# Side-chain replacements in a minibinder for barstar

The target was barstar (barnase inhibitor) from Bacteroidota.

Target sequence: MILVDLYTENYIGELEAVLVEMNWSDQIIYELKLFQADFNSIVDWIPYNETSHSENLVRILNLDLKWGADFSQVTRLQEFYDQLVMIENDYNSEDAEVYHAIKDICWSTLQHNNRLFIKINS

Starting binder sequence: NEFDEEIERLEEELFEKKIIYRDLISEYKSASPSDKKAIYQEIIRVDEEKREIKAQIIYLFEQREAQERAQQ

The predicted pose of the binder on its target:
Amino acid sequence: MILVDLYTENYIGELEAVLVEMNWSDQIIYELKLFQADFNSIVDWIPYNETSHSENLVRILNLDLKWGADFSQVTRLQEFYDQLVMIENDYNSEDAEVYHAIKDICWSTLQHNNRLFIKINS
Amino acid sequence: NEFDEEIERLEEELFEKKIIYRDLISEYKSASPSDKKAIYQEIIRVDEEKREIKAQIIYLFEQREAQERAQQ
């Protein structure tokens, strides 16, 4: 099991974003903990004209304030991964560790044909 | 067209909010524990403002698409 915690030792109970890769036996094999604002700072770079699909993650994150209150599945993960790749030269260089951590868990999930869940608006 | 003009105006406003948001995150990370709470409240406020702007932009894109379909 892979655990990447970029949140707990630097913060005092502020909101987190938690991403998990779950296999088809419902076991968590990869967990990423972030400061929620760091996650938002990366996703902010994804252009809106590519968010027209109702299940596009960026569209959901901006329009459905309750999505992710409990762990919610990212149903269009390949699309989200492609969007992360598209912004690789746009995000603030101070956020490189966060960017790569998000991209890495998305990639792991895609390579294993597993499921990605996010808990964020709780 | 009129949608594109408003979208551009909102994207400019959003860009300014993104700069403020990133600066607040840097300030938060370097602050003493006693100062972090106030800075975090500002992060939350700017995040809400950004989300409102993004929702307006998404709505305008959808309205533009609906108009284009009605004219075909």

All structures and changes in binding described here were predicted by computer, and none was measured in an experiment.

Variant 1. Phe61→Val ranked lower than the starting design and was dropped. In the binder's second helix, Phe61 had rested against the target's Tyr48 and Asn49, whereas valine made no lasting contact. The short, branched side chain probably could not span the distance that the ring had covered.

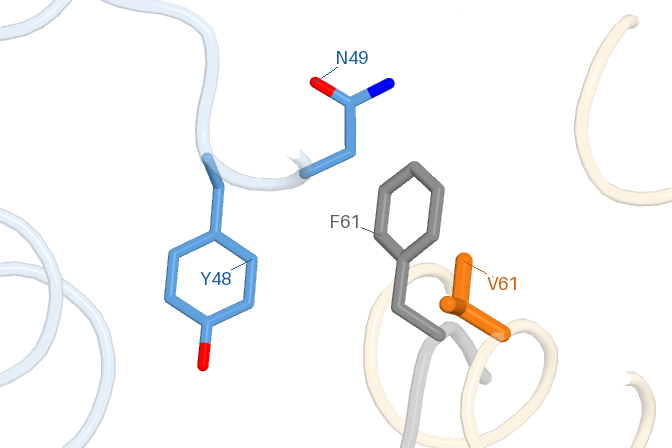
Phe61→Val beside the target's Tyr48 and Asn49, with the old side chain in gray, the new one in orange and target residues in blue. Throughout, dashed lines are the polar contacts of just the one model drawn; a bond that most other predictions lack is treated as absent in the text.

Variant 2. Pro33→Ser left computed binding essentially unchanged, so the starting design remained the running best. Proline, at the beginning of the second helix, had only grazed the target's Ile12, and serine stayed clear of the target. So marginal a contact apparently contributed little.

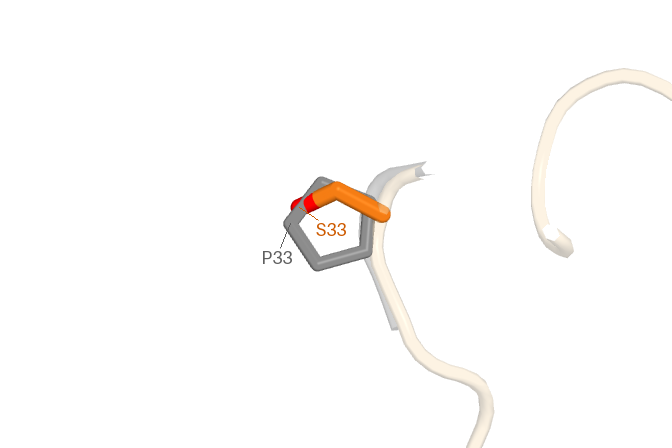
Pro33→Ser, with no target residue near enough to be shown.

Variant 3. With Lys18→Asp, computed binding went down sharply, and lysine was retained. From the first helix, Lys18 had lain against the target's Asp44 and donated a hydrogen bond to its backbone. Aspartate gave up both interactions and put a negative charge next to that acidic residue. Repulsion between the carboxylates was a likely cause of the drop.

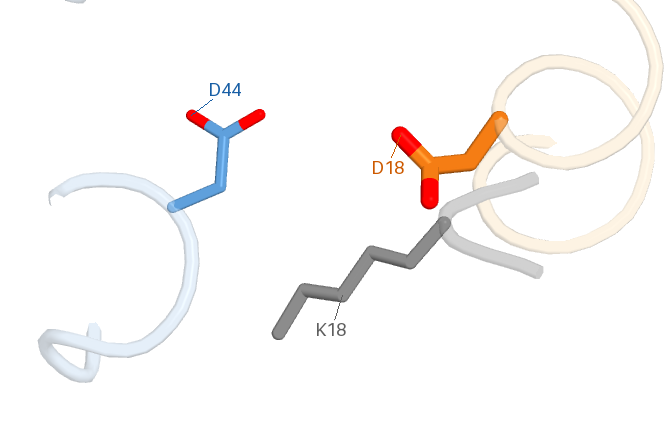
Lys18→Asp and the target's Asp44.

Variant 4. Tyr28→Glu was computed to be unfavorable and was set aside. This first-helix tyrosine had nestled among the target's Tyr11, Glu14 and Phe35, with a hydrogen bond to Glu14. Glutamate offered no ring for the aromatic neighbors and brought its own negative charge close to Glu14. The binder's Tyr40 also lost touch with the target's Phe35, suggesting that the whole aromatic cluster had loosened.

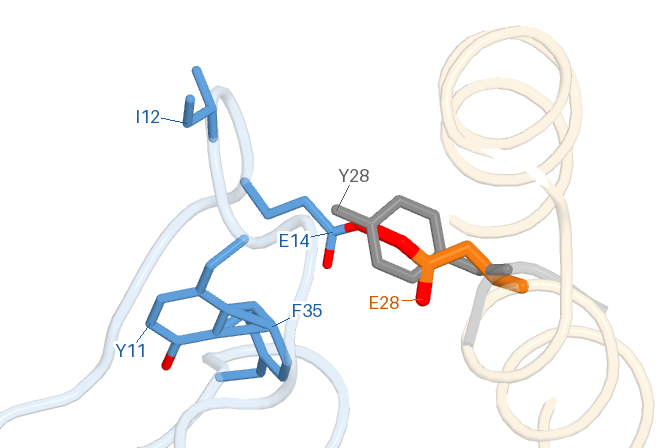
Tyr28→Glu with the target's Tyr11, Ile12, Glu14 and Phe35.

Variant 5. Glu2→Pro ranked about level with the running best and was not adopted. Neither residue engaged the target from this spot at the start of the first helix. Proline disrupts the middle of a helix but is often accommodated in its first turn, which may explain the tolerance.

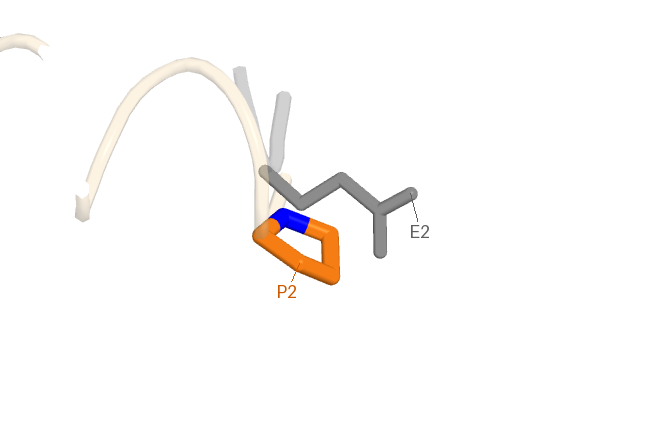
Glu2→Pro, with no target residue within drawing range.

Variant 6. Ser26→Arg gave a better predicted binder, which became the running best. Serine, in the first helix, had formed a hydrogen bond with Glu94 in a target loop, and arginine made a salt bridge to the same residue. A long, positive side chain plausibly suited this acidic loop better than a small, neutral hydroxyl. Elsewhere, the binder's Lys18 gained contact with the target's Trp45, while its Lys36 left the target's Ile12.

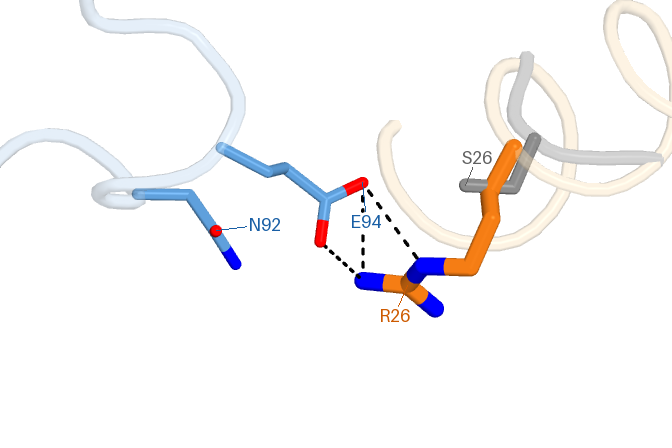
Ser26→Arg near the target's Asn92 and Glu94.

Variant 7. Ile58→Phe, made on the design carrying Arg26, ranked lower and was discarded. Isoleucine, in the second helix, had touched both Tyr48 and Leu63 of the target, but phenylalanine kept only Leu63. The binder's Phe15 and Lys18 also came away from the target's Trp45. Although still hydrophobic, the larger ring seemed a poorer fit for the space.

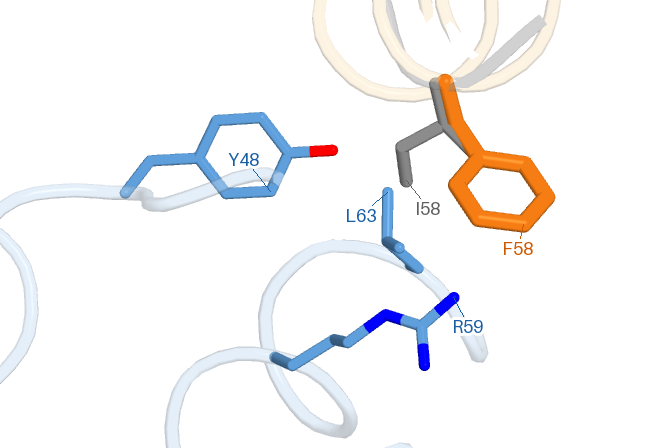
Ile58→Phe with the target's Tyr48, Arg59 and Leu63, the earlier binder superimposed on the new pose.

Variant 8. Glu11→Gln made a much poorer predicted binder, so glutamate stayed. This first-helix residue had had no consistent partner, and glutamine merely brushed the target's Tyr48. Other contacts shifted: the binder's Phe15 and Lys18 left the target's Trp45, while its Lys29 gained a salt bridge to the target's Asp95. The local contacts did not explain so large a drop.

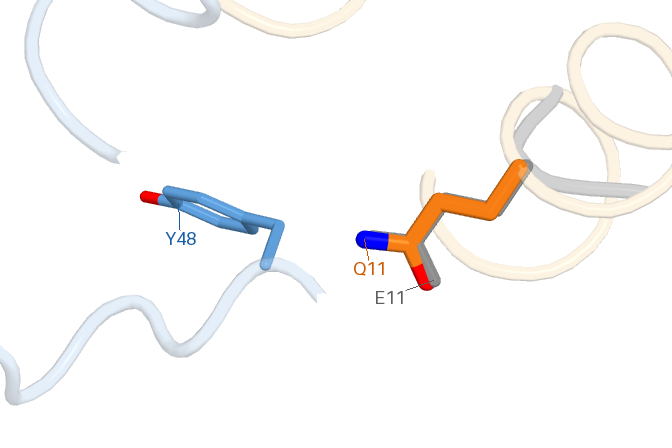
Glu11→Gln and the target's Tyr48, with the earlier binder overlaid on the new pose.

Variant 9. Computed binding went down with Ile58→Leu, and the running best stood. Like phenylalanine, leucine stayed against the target's Leu63 but lost Tyr48. Leucine and isoleucine are the same size and differ in where they branch, so the two replacements together suggested that shape mattered here beyond hydrophobicity alone.

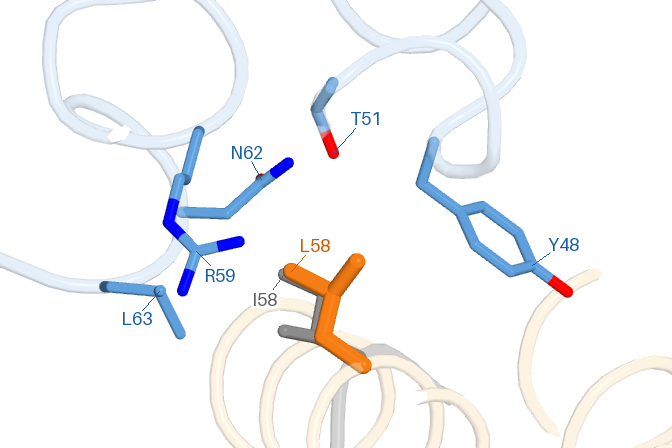
Ile58→Leu among the target's Tyr48, Thr51, Arg59, Asn62 and Leu63.

Variant 10. Arg51→Met was computed to be strongly unfavorable and was not kept. From the second helix, arginine had lain along the target's Asn62 and Leu65, and methionine held only Leu65. Farther off, the binder's Arg22 lost its salt bridge to the target's Glu94. Methionine can mimic the greasy stem of arginine but not its charged, hydrogen-bonding tip, which may have been what this partly polar surface needed.

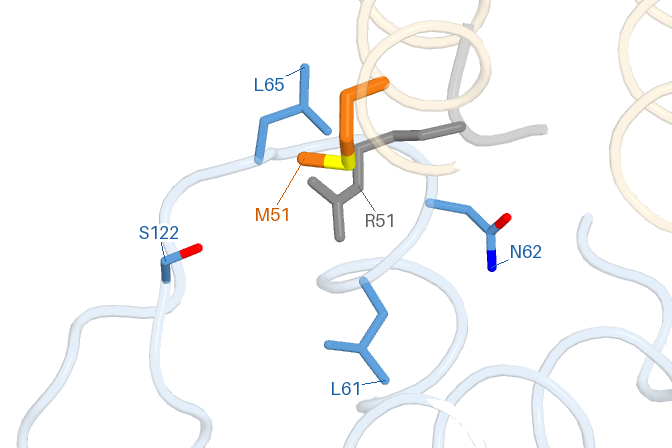
Arg51→Met with the target's Leu61, Asn62, Leu65 and Ser122.

Variant 11. Arg64→Phe ranked below the running best and went no further. Late in the second helix, Arg64 had formed a salt bridge with Glu50 in a target loop, whereas phenylalanine found no stable partner. The binder's Lys54 gained a hydrogen bond to the target's Asn62, but this apparently did not make up for the missing charge pair.

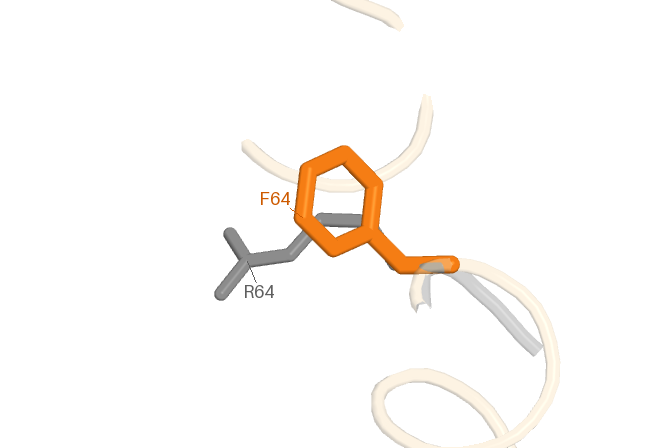
Arg64→Phe, with the earlier binder superimposed on the new pose and no target residue close enough to appear.

Variant 12. Lys50→Arg sent computed binding far down, and lysine was kept. Both side chains reached from the second helix to lie against the target's Asp44 and form a salt bridge with it, so the direct contacts did not account for the result. The bulkier arginine may have nudged the first helix, where Phe15 and Lys18 lost the target's Trp45. Preserving charge did not guarantee a harmless replacement.

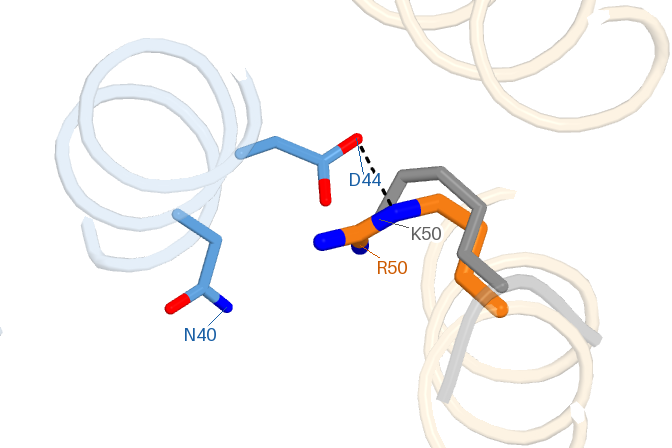
Lys50→Arg beside the target's Asn40 and Asp44.

Variant 13. Lys54→Glu made little difference to the ranking and was not carried forward. Lysine, in the second helix, had formed a salt bridge with the target's Asp44 and touched Asn62, while glutamate placed a negative charge near Asp44. New contacts elsewhere, including one between the binder's Ile57 and the target's Tyr48, may have compensated. Tolerance of a charge reversal suggested that this salt bridge was dispensable.

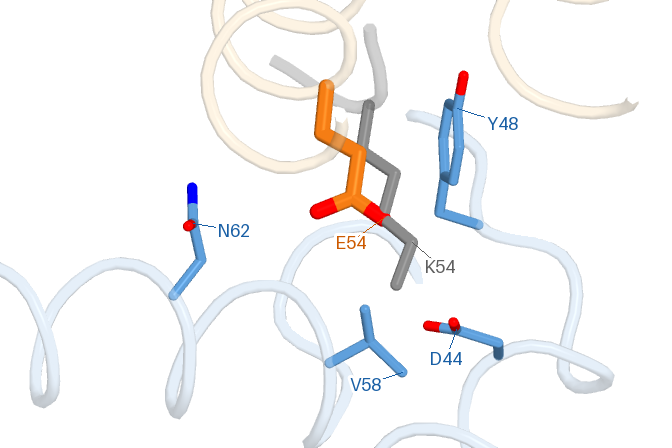
Lys54→Glu with the target's Asp44, Tyr48, Val58 and Asn62.

Variant 14. For Lys18→Ile, computed binding held roughly steady, and the running best did not change. Isoleucine still leaned on the target's Asp44 but lost the backbone hydrogen bond and the contact with Trp45. Meanwhile, the binder's Arg22 picked up the target's Trp45 and hydrogen-bonded to its Ser41. Set beside variant 3, this implied that position 18 could do without a positive charge, and that aspartate had probably suffered from its negative charge or lost packing.

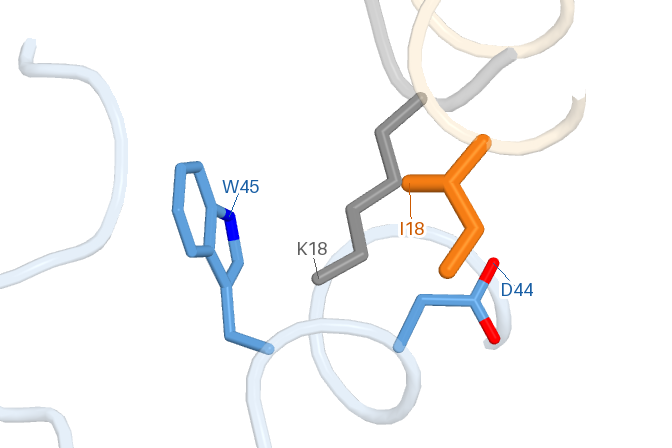
Lys18→Ile next to the target's Asp44 and Trp45.

Variant 15. Lys29→Ala ranked far lower and was rejected. Near the end of the first helix, lysine had made a salt bridge with the target's Asp38, which alanine had neither the length nor the charge to maintain. The binder's Lys18 also lost its hydrogen bond to the backbone of the target's Asp44. The bridge may therefore have helped hold the helix in place.

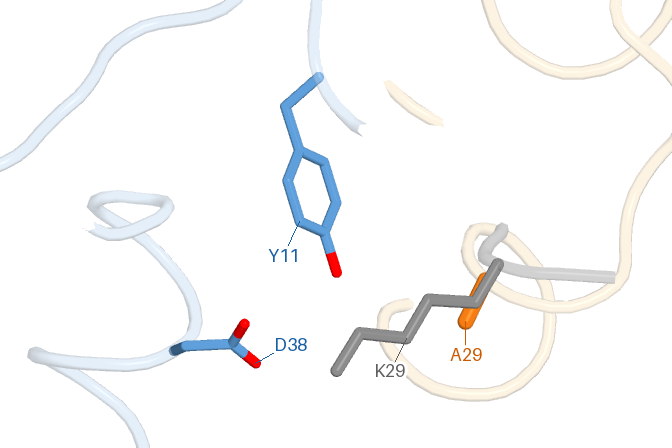
Lys29→Ala with the target's Tyr11 and Asp38.

Variant 16. Arg22→Phe produced a markedly poorer predicted binder, so arginine remained. It had extended from the first helix across Asn92, Glu94 and Asp95 of the target, forming salt bridges with both acids. Phenylalanine touched only Asn92. A nonpolar ring beside this acidic loop presumably left the carboxylates without a suitable partner.

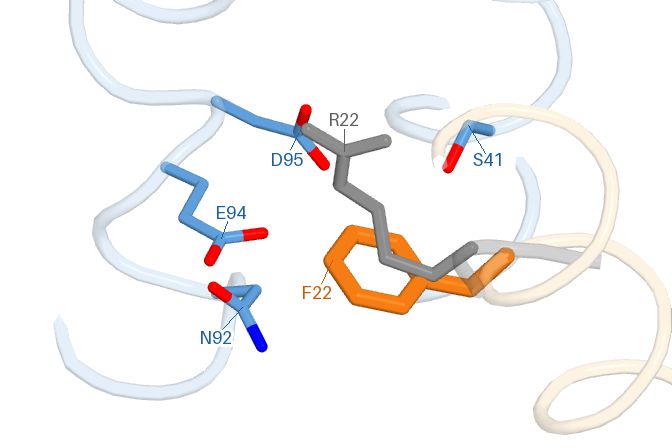
Arg22→Phe with the target's Ser41, Asn92, Glu94 and Asp95.

Variant 17. Lys54→Tyr was computed to be favorable and became the running best, with Arg26 retained. Tyrosine gave up the salt bridge to the target's Asp44, kept Asn62 and added contacts with Tyr48 and Leu63. The binder's Glu11 also settled against the target's Tyr48 and hydrogen-bonded to it, while Arg22 replaced Phe15 and Lys18 as the binder's contact with the target's Trp45. In keeping with variant 13, filling this largely hydrophobic patch seemed worth more than the charge pair.

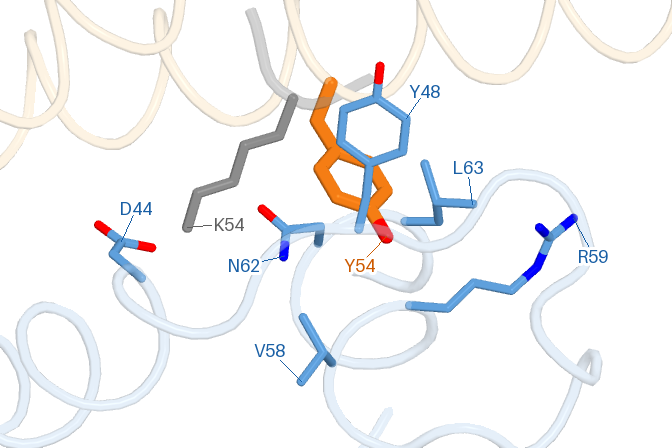
Lys54→Tyr among the target's Asp44, Tyr48, Val58, Arg59, Asn62 and Leu63.

Variant 18. Arg51→Gln lowered computed binding relative to the design carrying Arg26 and Tyr54, and was dropped. In that design, arginine hydrogen-bonded to the backbone of the target's Leu61 and lay against Leu65. Glutamine lost both and touched the target's Lys66 instead. Since methionine had also fared poorly, neither a greasy nor a neutral polar side chain appeared to match arginine's combination of reach and charge.

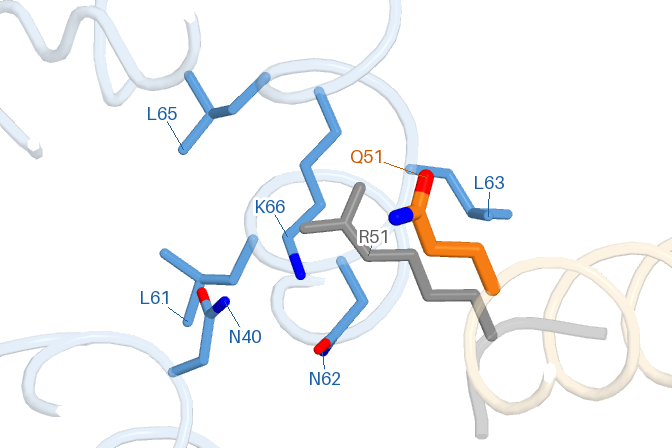
Arg51→Gln with the target's Asn40, Leu61, Asn62, Leu63, Leu65 and Lys66.

The best design overall was variant 17, carrying Ser26→Arg + Lys54→Tyr. It ranked higher than the starting design, and its interface was predicted with confidence.

Final binder sequence: NEFDEEIERLEEELFEKKIIYRDLIREYKSASPSDKKAIYQEIIRVDEEKREIYAQIIYLFEQREAQERAQQ

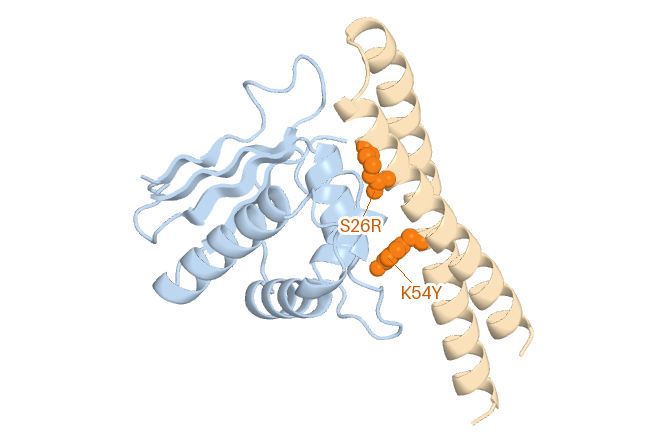
The final complex, with the target in pale blue, the binder in pale orange and the side chains that differ from the start as orange spheres.

Against this target, the predictions favored long, positive binder side chains facing acidic residues: Arg26 at the target's Glu94, Lys29 at Asp38, Lys50 at Asp44 and Arg64 at Glu50. They also favored the binder's Arg51 along the target's Leu61 and Leu65. Arginine was preferred to phenylalanine at binder position 22, although in the final model it lay against the target's Trp45 and no longer bridged to the acidic loop.

The predictions also favored aromatic rings on the less polar patches: the binder's Tyr28 by the target's Tyr11, Glu14 and Phe35, and its Tyr54 and Phe61 around the target's Tyr48. The binder's Tyr21, Ile25, Tyr40, Ile57 and Glu62 contributed contacts as well but were never varied.

What the predictions disfavored was an acid at binder position 18 or 28, a short side chain at 29 or 61, and the uncharged replacements tried at 22, 51 and 64. Even conservative changes to the binder's Glu11, Lys50 and Ile58 reduced computed binding, so those were best left alone, while positions 2 and 33 tolerated the replacements tried.